The target is pseudoazurin, a blue copper protein from Hyphomicrobiales.

Target sequence: MEEYRVEMLNKAADGRVMAFEPAVIRAQPGDTVTFVAKDKGHNSALMKGGAPEGAETWKGKINEEITVTLSKPGVYMYQCAPHVGMGMIGAIVVGEPANLEAVKGIKYPGKSKAAAEKIFAEIESGG

Starting binder sequence: EEEETEEEKEERERLQLISLRSILDYIQTDPSRDGDDRIKDYVTSLLRSPVPKTRALAARVMRALLRKMAQ

Modelled complex:
């Protein structure tokens, strides 16, 4: 069991504003991710349609540090609800990204569409 | 095609205020003078919000952003 941490930041080290760091995590079934409320005003919430079928969802409150367990293989696309329009999204890839084409078809508000395309390219490159 | 429910509209409006507040905090605390086009575009989109509180906060955020960039 590996434990991963994703920071919710006003500014990431790579210059992204309102961002998850790292933006893409690769994990295995049974691993956990903790979303760290490093800066105020952020949450982590699974995007509608953004996970493998039958996977459990999550929606943290603003400023809430939550830990999620990833039981099903696939791509999990998540967002910061207040900042998704500015591109504040991230992905967790659990095992094989079998549902990648399905998650490409969900709704990506505002600047999250361009952010998602970068994430998809990273997932497809093997990381 | 999906019509927004009243509950969804209220949540969206609440999130807009949270977003503007967090952007203001970022602008006031980050030492850089960088303007981010995503922030500027987002705040601009809310300057004409039908919600008076949102319009007022968006205007305050825009003024803070422009002042910071001019320093």
């Amino acid at each position: 069991m590996e434990e991963y941490r994703v920071e919710m930041l006003n500014k990431a080290a790579d210059g992204r504003v309102m961002a998850f760091e790292p933006a893409v995590i690769r994990a295995q079934p049974g691993d956990t991710v903790t979303f760290v409320a490093k800066d105020k005003g952020h949450n982590s919430a699974l995007m509608k349609g953004g996970a493998p079928e039958g996977a459990e969802t999550w929606k943290g409150k603003i400023n809430e540090e939550i830990t999620v367990t990833l039981s099903k293989p696939g791509v999990y696309m998540y967002q910061c609800a207040p900042h998704v329009g500015m591109g504040m999204i991230g992905a967790i890839v659990v095992g094989e990204p079998a549902n990648l084409e399905a998650v490409k078809g969900i709704k990506y508000p505002g600047k999250s569409k361009a952010a998602a395309e970068k994430i998809f390219a990273e997932i497809e490159s093997g990381g | 095609e999906e019509e927004e429910t009243e509950e969804e509209k209220e949540e969206r409006e609440r999130l807009q205020l949270i977003s503007l507040r967090s952007i203001l905090d970022y602008i006031q605390t980050d030492p850089s003078r960088d303007g981010d086009d995503r922030i500027k575009d987002y705040v601009t989109s809310l300057l004409r919000s039908p919600v008076p509180k949102t319009r007022a906060l968006a205007a305050r955020v825009m003024r803070a952003l422009l002042r910071k960039m001019a320093q």

All structures here were modelled, and every effect on binding is a prediction from those models rather than a measurement.

## Mutant 1

Swapping the binder's aspartate 41 to threonine left predicted binding about the same. Asp41, in helix 2, had formed a salt bridge with the target's Lys111, whereas the neutral threonine made no lasting contact. The bridge appeared dispensable, and the starting design remained the baseline.

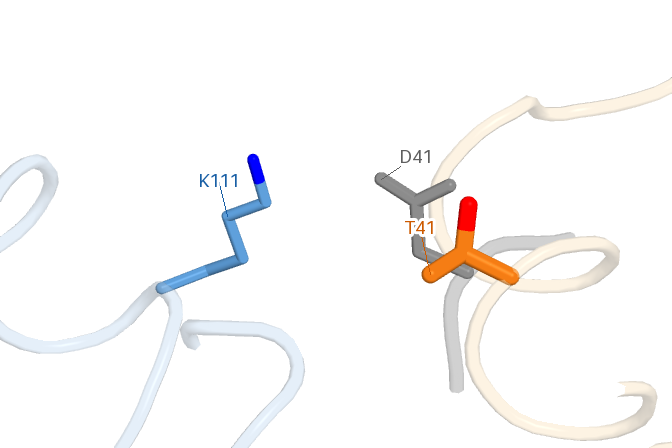
Aspartate 41 to threonine near the target's Lys111, with the old side chain gray, the new one orange and target residues blue. Dashes in these pictures mark polar contacts in a single prediction; the text goes by what most predictions agree on, which may be fewer bonds.

## Mutant 2

With tyrosine 26 changed to phenylalanine in helix 1, the binder ranked about level with the baseline. The ring still lay against the target's Asn10, Val17 and Met18 and now reached Lys11, while the binder's Ile39 picked up the target's Met86. The tyrosine hydroxyl seemed to add little, and the swap was not kept.

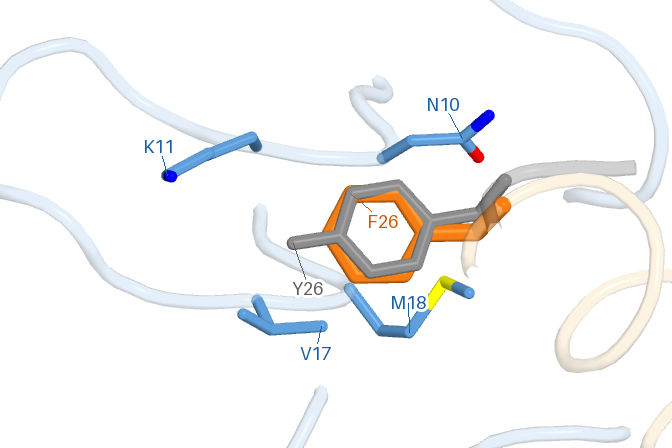
Tyrosine 26 to phenylalanine, with the target's Asn10, Lys11, Val17 and Met18.

## Mutant 3

Changing the binder's glutamate 4 to methionine was predicted to strengthen binding. Neither side chain at this loop position held a contact with the target. Elsewhere, the binder's Arg38 came to rest against the target's Met86, but the contacts did not show how the swap helped. This mutant became the baseline.

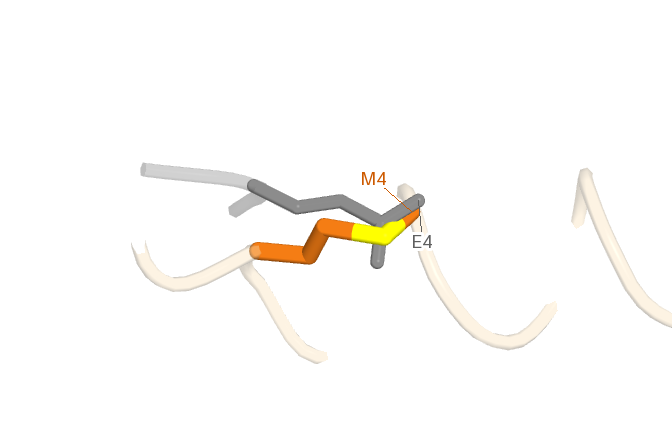
Glutamate 4 to methionine, with no target residue near enough to draw.

## Mutant 4

The calculation was indifferent to serine 22 to threonine, in the binder's helix 1. Serine had hydrogen-bonded to the target's His83, while threonine, with its extra methyl group, nestled against His83 and Met18 instead. The trade was apparently even, and the baseline stood.

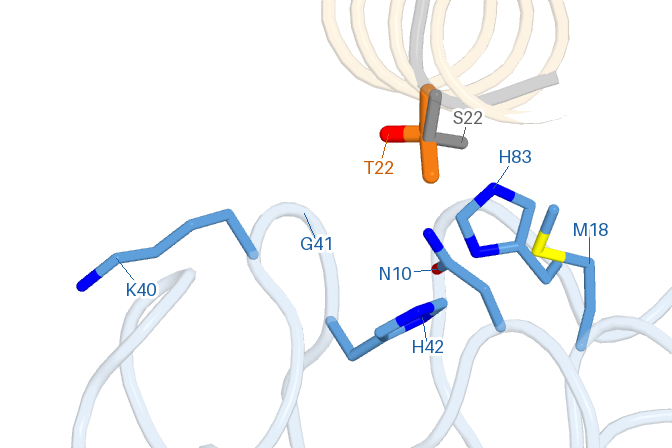
Serine 22 to threonine among the target's Asn10, Met18, His42 and His83.

## Mutant 5

Pairing serine 22 to threonine with isoleucine 23 to phenylalanine gave a better predicted binder. Thr22 again exchanged the hydrogen bond for close contact with the target's Met18 and His83. The binder's Ile23 had touched only the target's Met86, but Phe23 spread across Met18, His83 and Met86.

Since threonine alone had been neutral, the gain probably came from phenylalanine, perhaps with help from its neighbor. A flat, nonpolar ring is well suited to covering methionine side chains and a histidine ring. Both swaps entered the baseline.

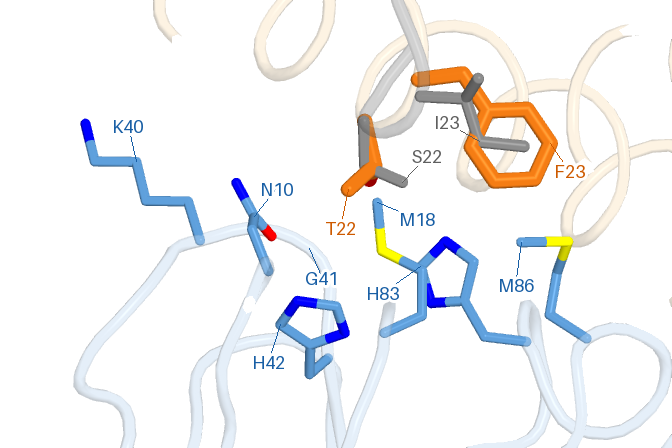
Serine 22 to threonine and isoleucine 23 to phenylalanine, with the target's Met18, His83 and Met86.

## Mutant 6

A binder combining phenylalanine 23 to leucine with tyrosine 26 to leucine was predicted to bind far worse. Leu23 kept the target's Met18 and Met86 but lost His83, and Leu26 kept the target's Val17 and Met18 but lost Lys11. New contacts from the binder's Asp30 and Asp34, to the target's Lys11 and Gly15 respectively, did not compensate.

Leucine likely covered too little of the surface that the rings had spanned, though the loss could not be assigned to either swap. Both were discarded.

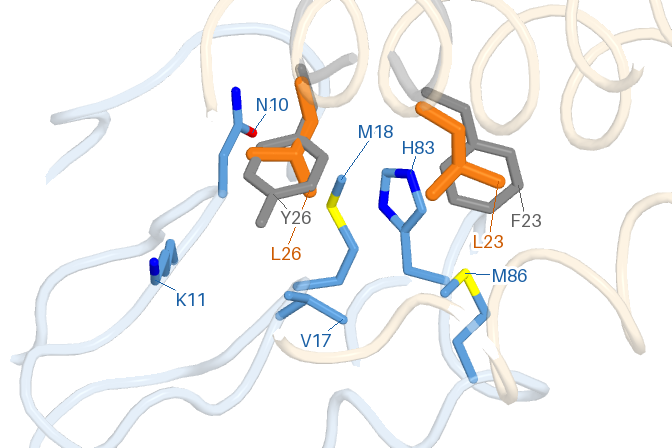
Phenylalanine 23 to leucine and tyrosine 26 to leucine, with the target's Lys11, Val17, Met18, His83 and Met86.

## Mutant 7

The swap of tyrosine 42 to glutamine, in the binder's helix 2, was favored by the calculation. Tyr42 had touched the target's Met86 in the starting design but had no stable contact in the current baseline. Gln42 lay against Met86, and the binder's Ile39 joined it there. The slimmer, more flexible side chain may have let helix 2 settle around the methionine. This became the new baseline.

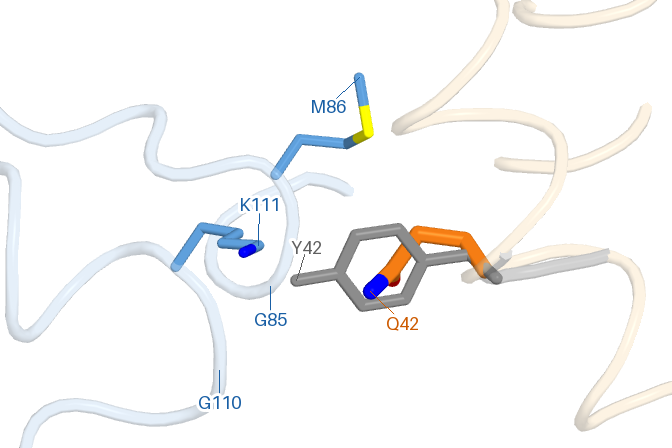
Tyrosine 42 to glutamine near the target's Gly85, Met86 and Lys111.

## Mutant 8

Arginine 38 to glutamine, also in the binder's helix 2, made no real difference to the ranking. Arginine had hydrogen-bonded to the backbone of the target's Met86 and leaned on both Met86 and Lys111. Glutamine retained only the nonpolar contact with Met86, suggesting that the rest mattered little. Arg38 stayed.

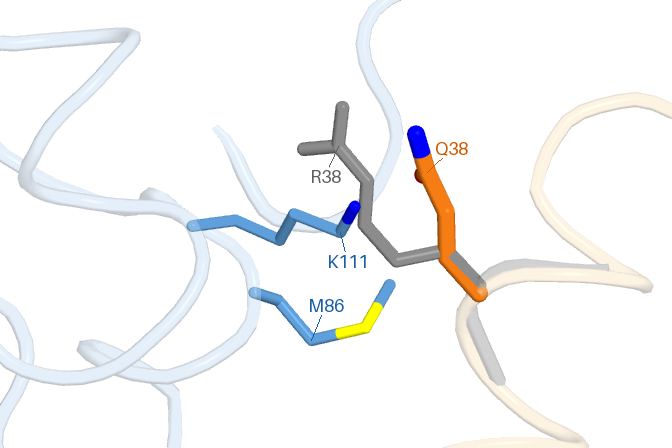
Arginine 38 to glutamine, with the target's Met86 and Lys111.

## Mutant 9

Replacing serine 19 with tyrosine in helix 1 produced a much poorer predicted binder. Serine had sat against the target's Pro82. Tyrosine touched His83 as well, but the binder's Ile39 and Gln42 both lost the target's Met86. The bulky ring probably did not fit this close approach and shifted the binder, so it was rejected.

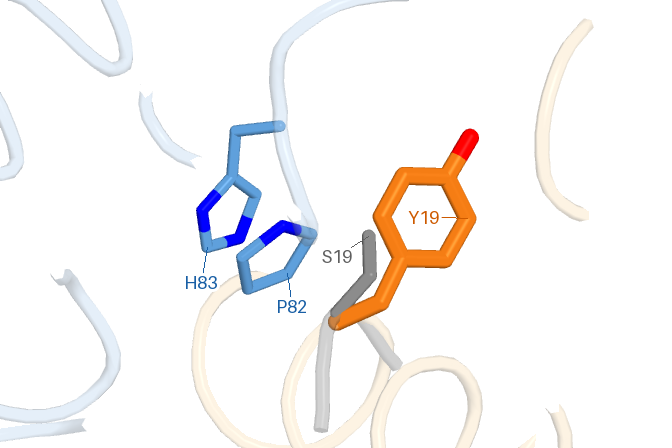
Serine 19 to tyrosine beside the target's Pro82 and His83.

## Mutant 10

The binder ranked lower with phenylalanine 23 changed to tryptophan. The larger ring met the same target residues, Met18, His83 and Met86. However, the binder's Ser19 came away from the target's Pro82, and its Gln42 from Met86. Tryptophan seemed to overfill the space and displace other parts of the interface. The baseline kept Phe23.

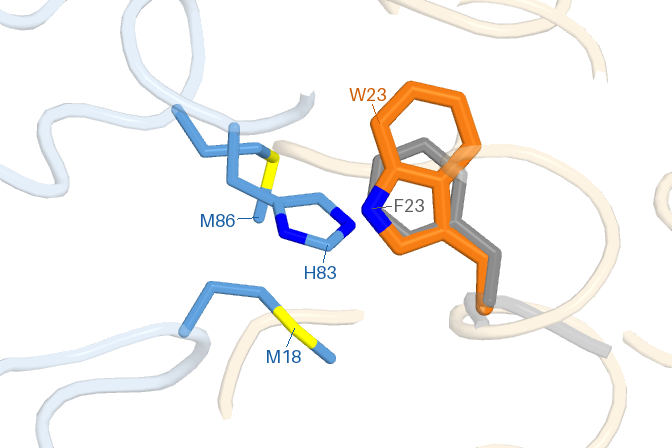
Phenylalanine 23 to tryptophan against the target's Met18, His83 and Met86.

## Mutant 11

Predicted binding held steady when the binder's arginine 38 was swapped to leucine. Leucine lay against the target's Met86 and Lys111, as arginine had, but could not form the backbone hydrogen bond. As with glutamine, this suggested that neither the charge nor that bond was needed. The baseline was unchanged.

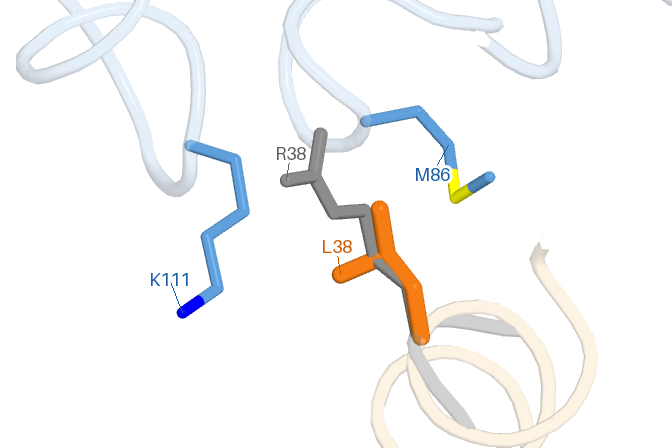
Arginine 38 to leucine, with the target's Met86 and Lys111.

## Mutant 12

Leucine 15 to isoleucine, in the binder's helix 1, ranked alongside the baseline. Both isomers rested on the target's Ala81 and Pro82, and the binder's Gln42 gained a contact with the target's Gly85. This small nonpolar patch appeared to accept either branching pattern. Leu15 was retained.

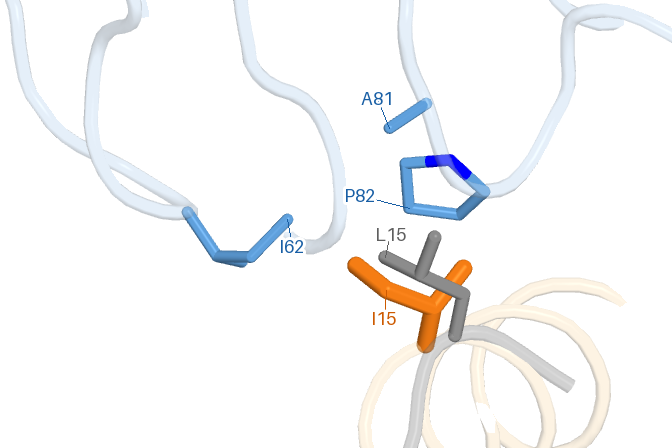
Leucine 15 to isoleucine near the target's Ile62, Ala81 and Pro82.

## Mutant 13

Together, the binder swaps threonine 22 to isoleucine and serine 32 to leucine were strongly disfavored by the calculation. Thr22 had fitted against the target's Met18 and His83, and Ser32, in a loop, had hydrogen-bonded to the target's Lys11. The mutant could not be placed reliably on the target, so its contacts were unknown.

Each swap replaced a small hydroxyl side chain with a larger hydrocarbon. Crowding or lost polar interactions might have been responsible, at either position or both. Neither swap was carried forward.

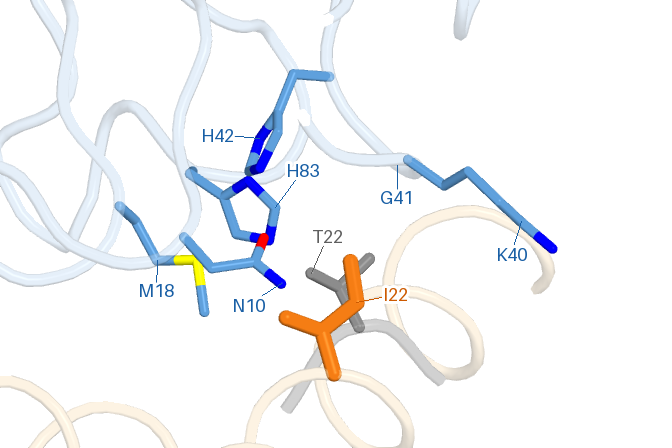
Threonine 22 to isoleucine among the target's Asn10, Met18, His42 and His83.

## Mutant 14

Shortening the binder's glutamate 11 to aspartate had no clear effect on predicted binding. Glu11, in helix 1, had formed a salt bridge with the target's Lys59, which the shorter acid did not maintain. That pairing seemed to contribute little, as is common for exposed salt bridges. The baseline stood.

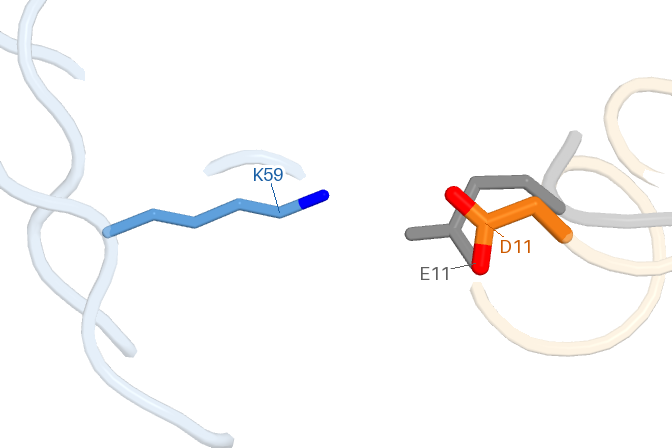
Glutamate 11 to aspartate near the target's Lys59.

## Mutant 15

A mutant carrying tyrosine 26 to phenylalanine and aspartate 30 to glutamate was a comparable predicted binder. Phe26 stayed on the target's Val17 and Met18 while trading Lys11 for Asn10. The binder's Glu30 preserved the loop's salt bridge to the target's Lys11, and its Gln42 reached the target's Gly85. Keeping the ring and the charge was apparently enough, but neither swap was adopted.

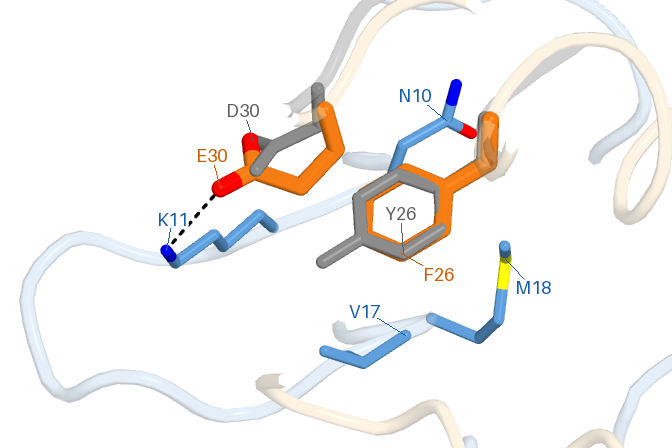
Tyrosine 26 to phenylalanine and aspartate 30 to glutamate, with the target's Asn10, Lys11, Val17 and Met18.

## Mutant 16

Trimming isoleucine 18 to valine in the binder's helix 1 left the ranking essentially unchanged. Valine touched the target's Gly41, Ile62 and Pro82 just as isoleucine had, so the extra carbon seemed unnecessary. Ile18 stayed.

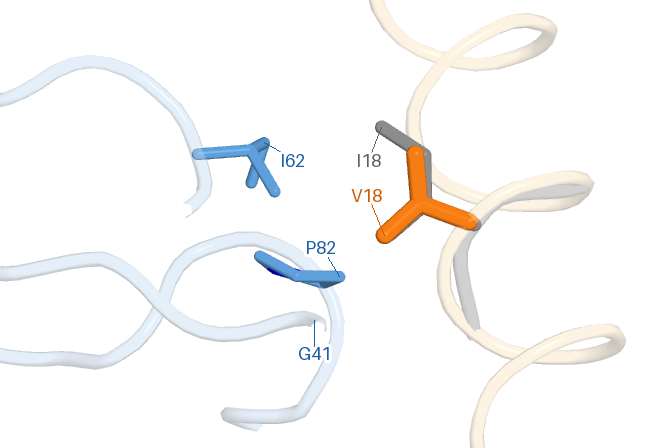
Isoleucine 18 to valine, with the target's Gly41, Ile62 and Pro82.

## The best design and what the predictions favored

Mutant 7 was the best overall, carrying glutamate 4 to methionine, serine 22 to threonine, isoleucine 23 to phenylalanine and tyrosine 42 to glutamine. It ranked far above the starting design, and its interface was modelled with confidence.

Final binder sequence: EEEMTEEEKEERERLQLISLRTFLDYIQTDPSRDGDDRIKDQVTSLLRSPVPKTRALAARVMRALLRKMAQ

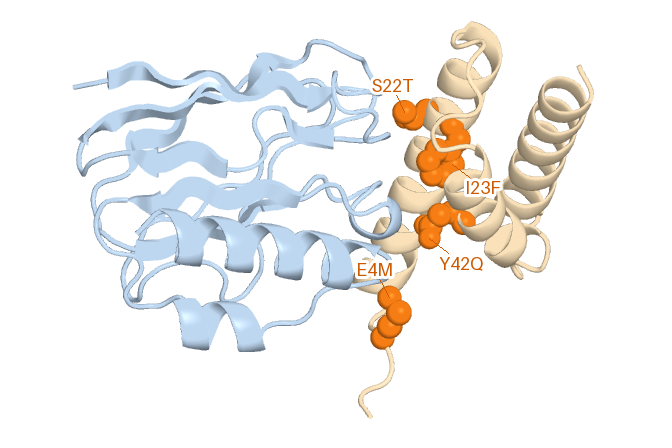
The final complex, with the target pale blue, the binder pale orange and the side chains changed from the start as orange spheres.

The predictions favored close coverage of the target's largely nonpolar patch at Met18, Pro82, His83 and Met86. On the binder's helix 1, that meant phenylalanine at 23, tyrosine or phenylalanine at 26, small residues at 19 and 22, and branched nonpolar side chains at 15 and 18. On helix 2, glutamine was preferred to tyrosine at 42, joining Ile39 against the target's Met86, while position 38 accepted arginine, glutamine or leucine.

The binder's Asp30, Ser32 and Asp34 gave the target's Lys11 polar partners, although their individual worth was not established. Salt bridges to the target's Lys59 and Lys111 looked optional, and the predicted benefit of the binder's Met4 remained unexplained. The changes to avoid in the binder, by these calculations, were tyrosine at 19, tryptophan at 23, leucines at both 23 and 26, and isoleucine at 22 combined with leucine at 32.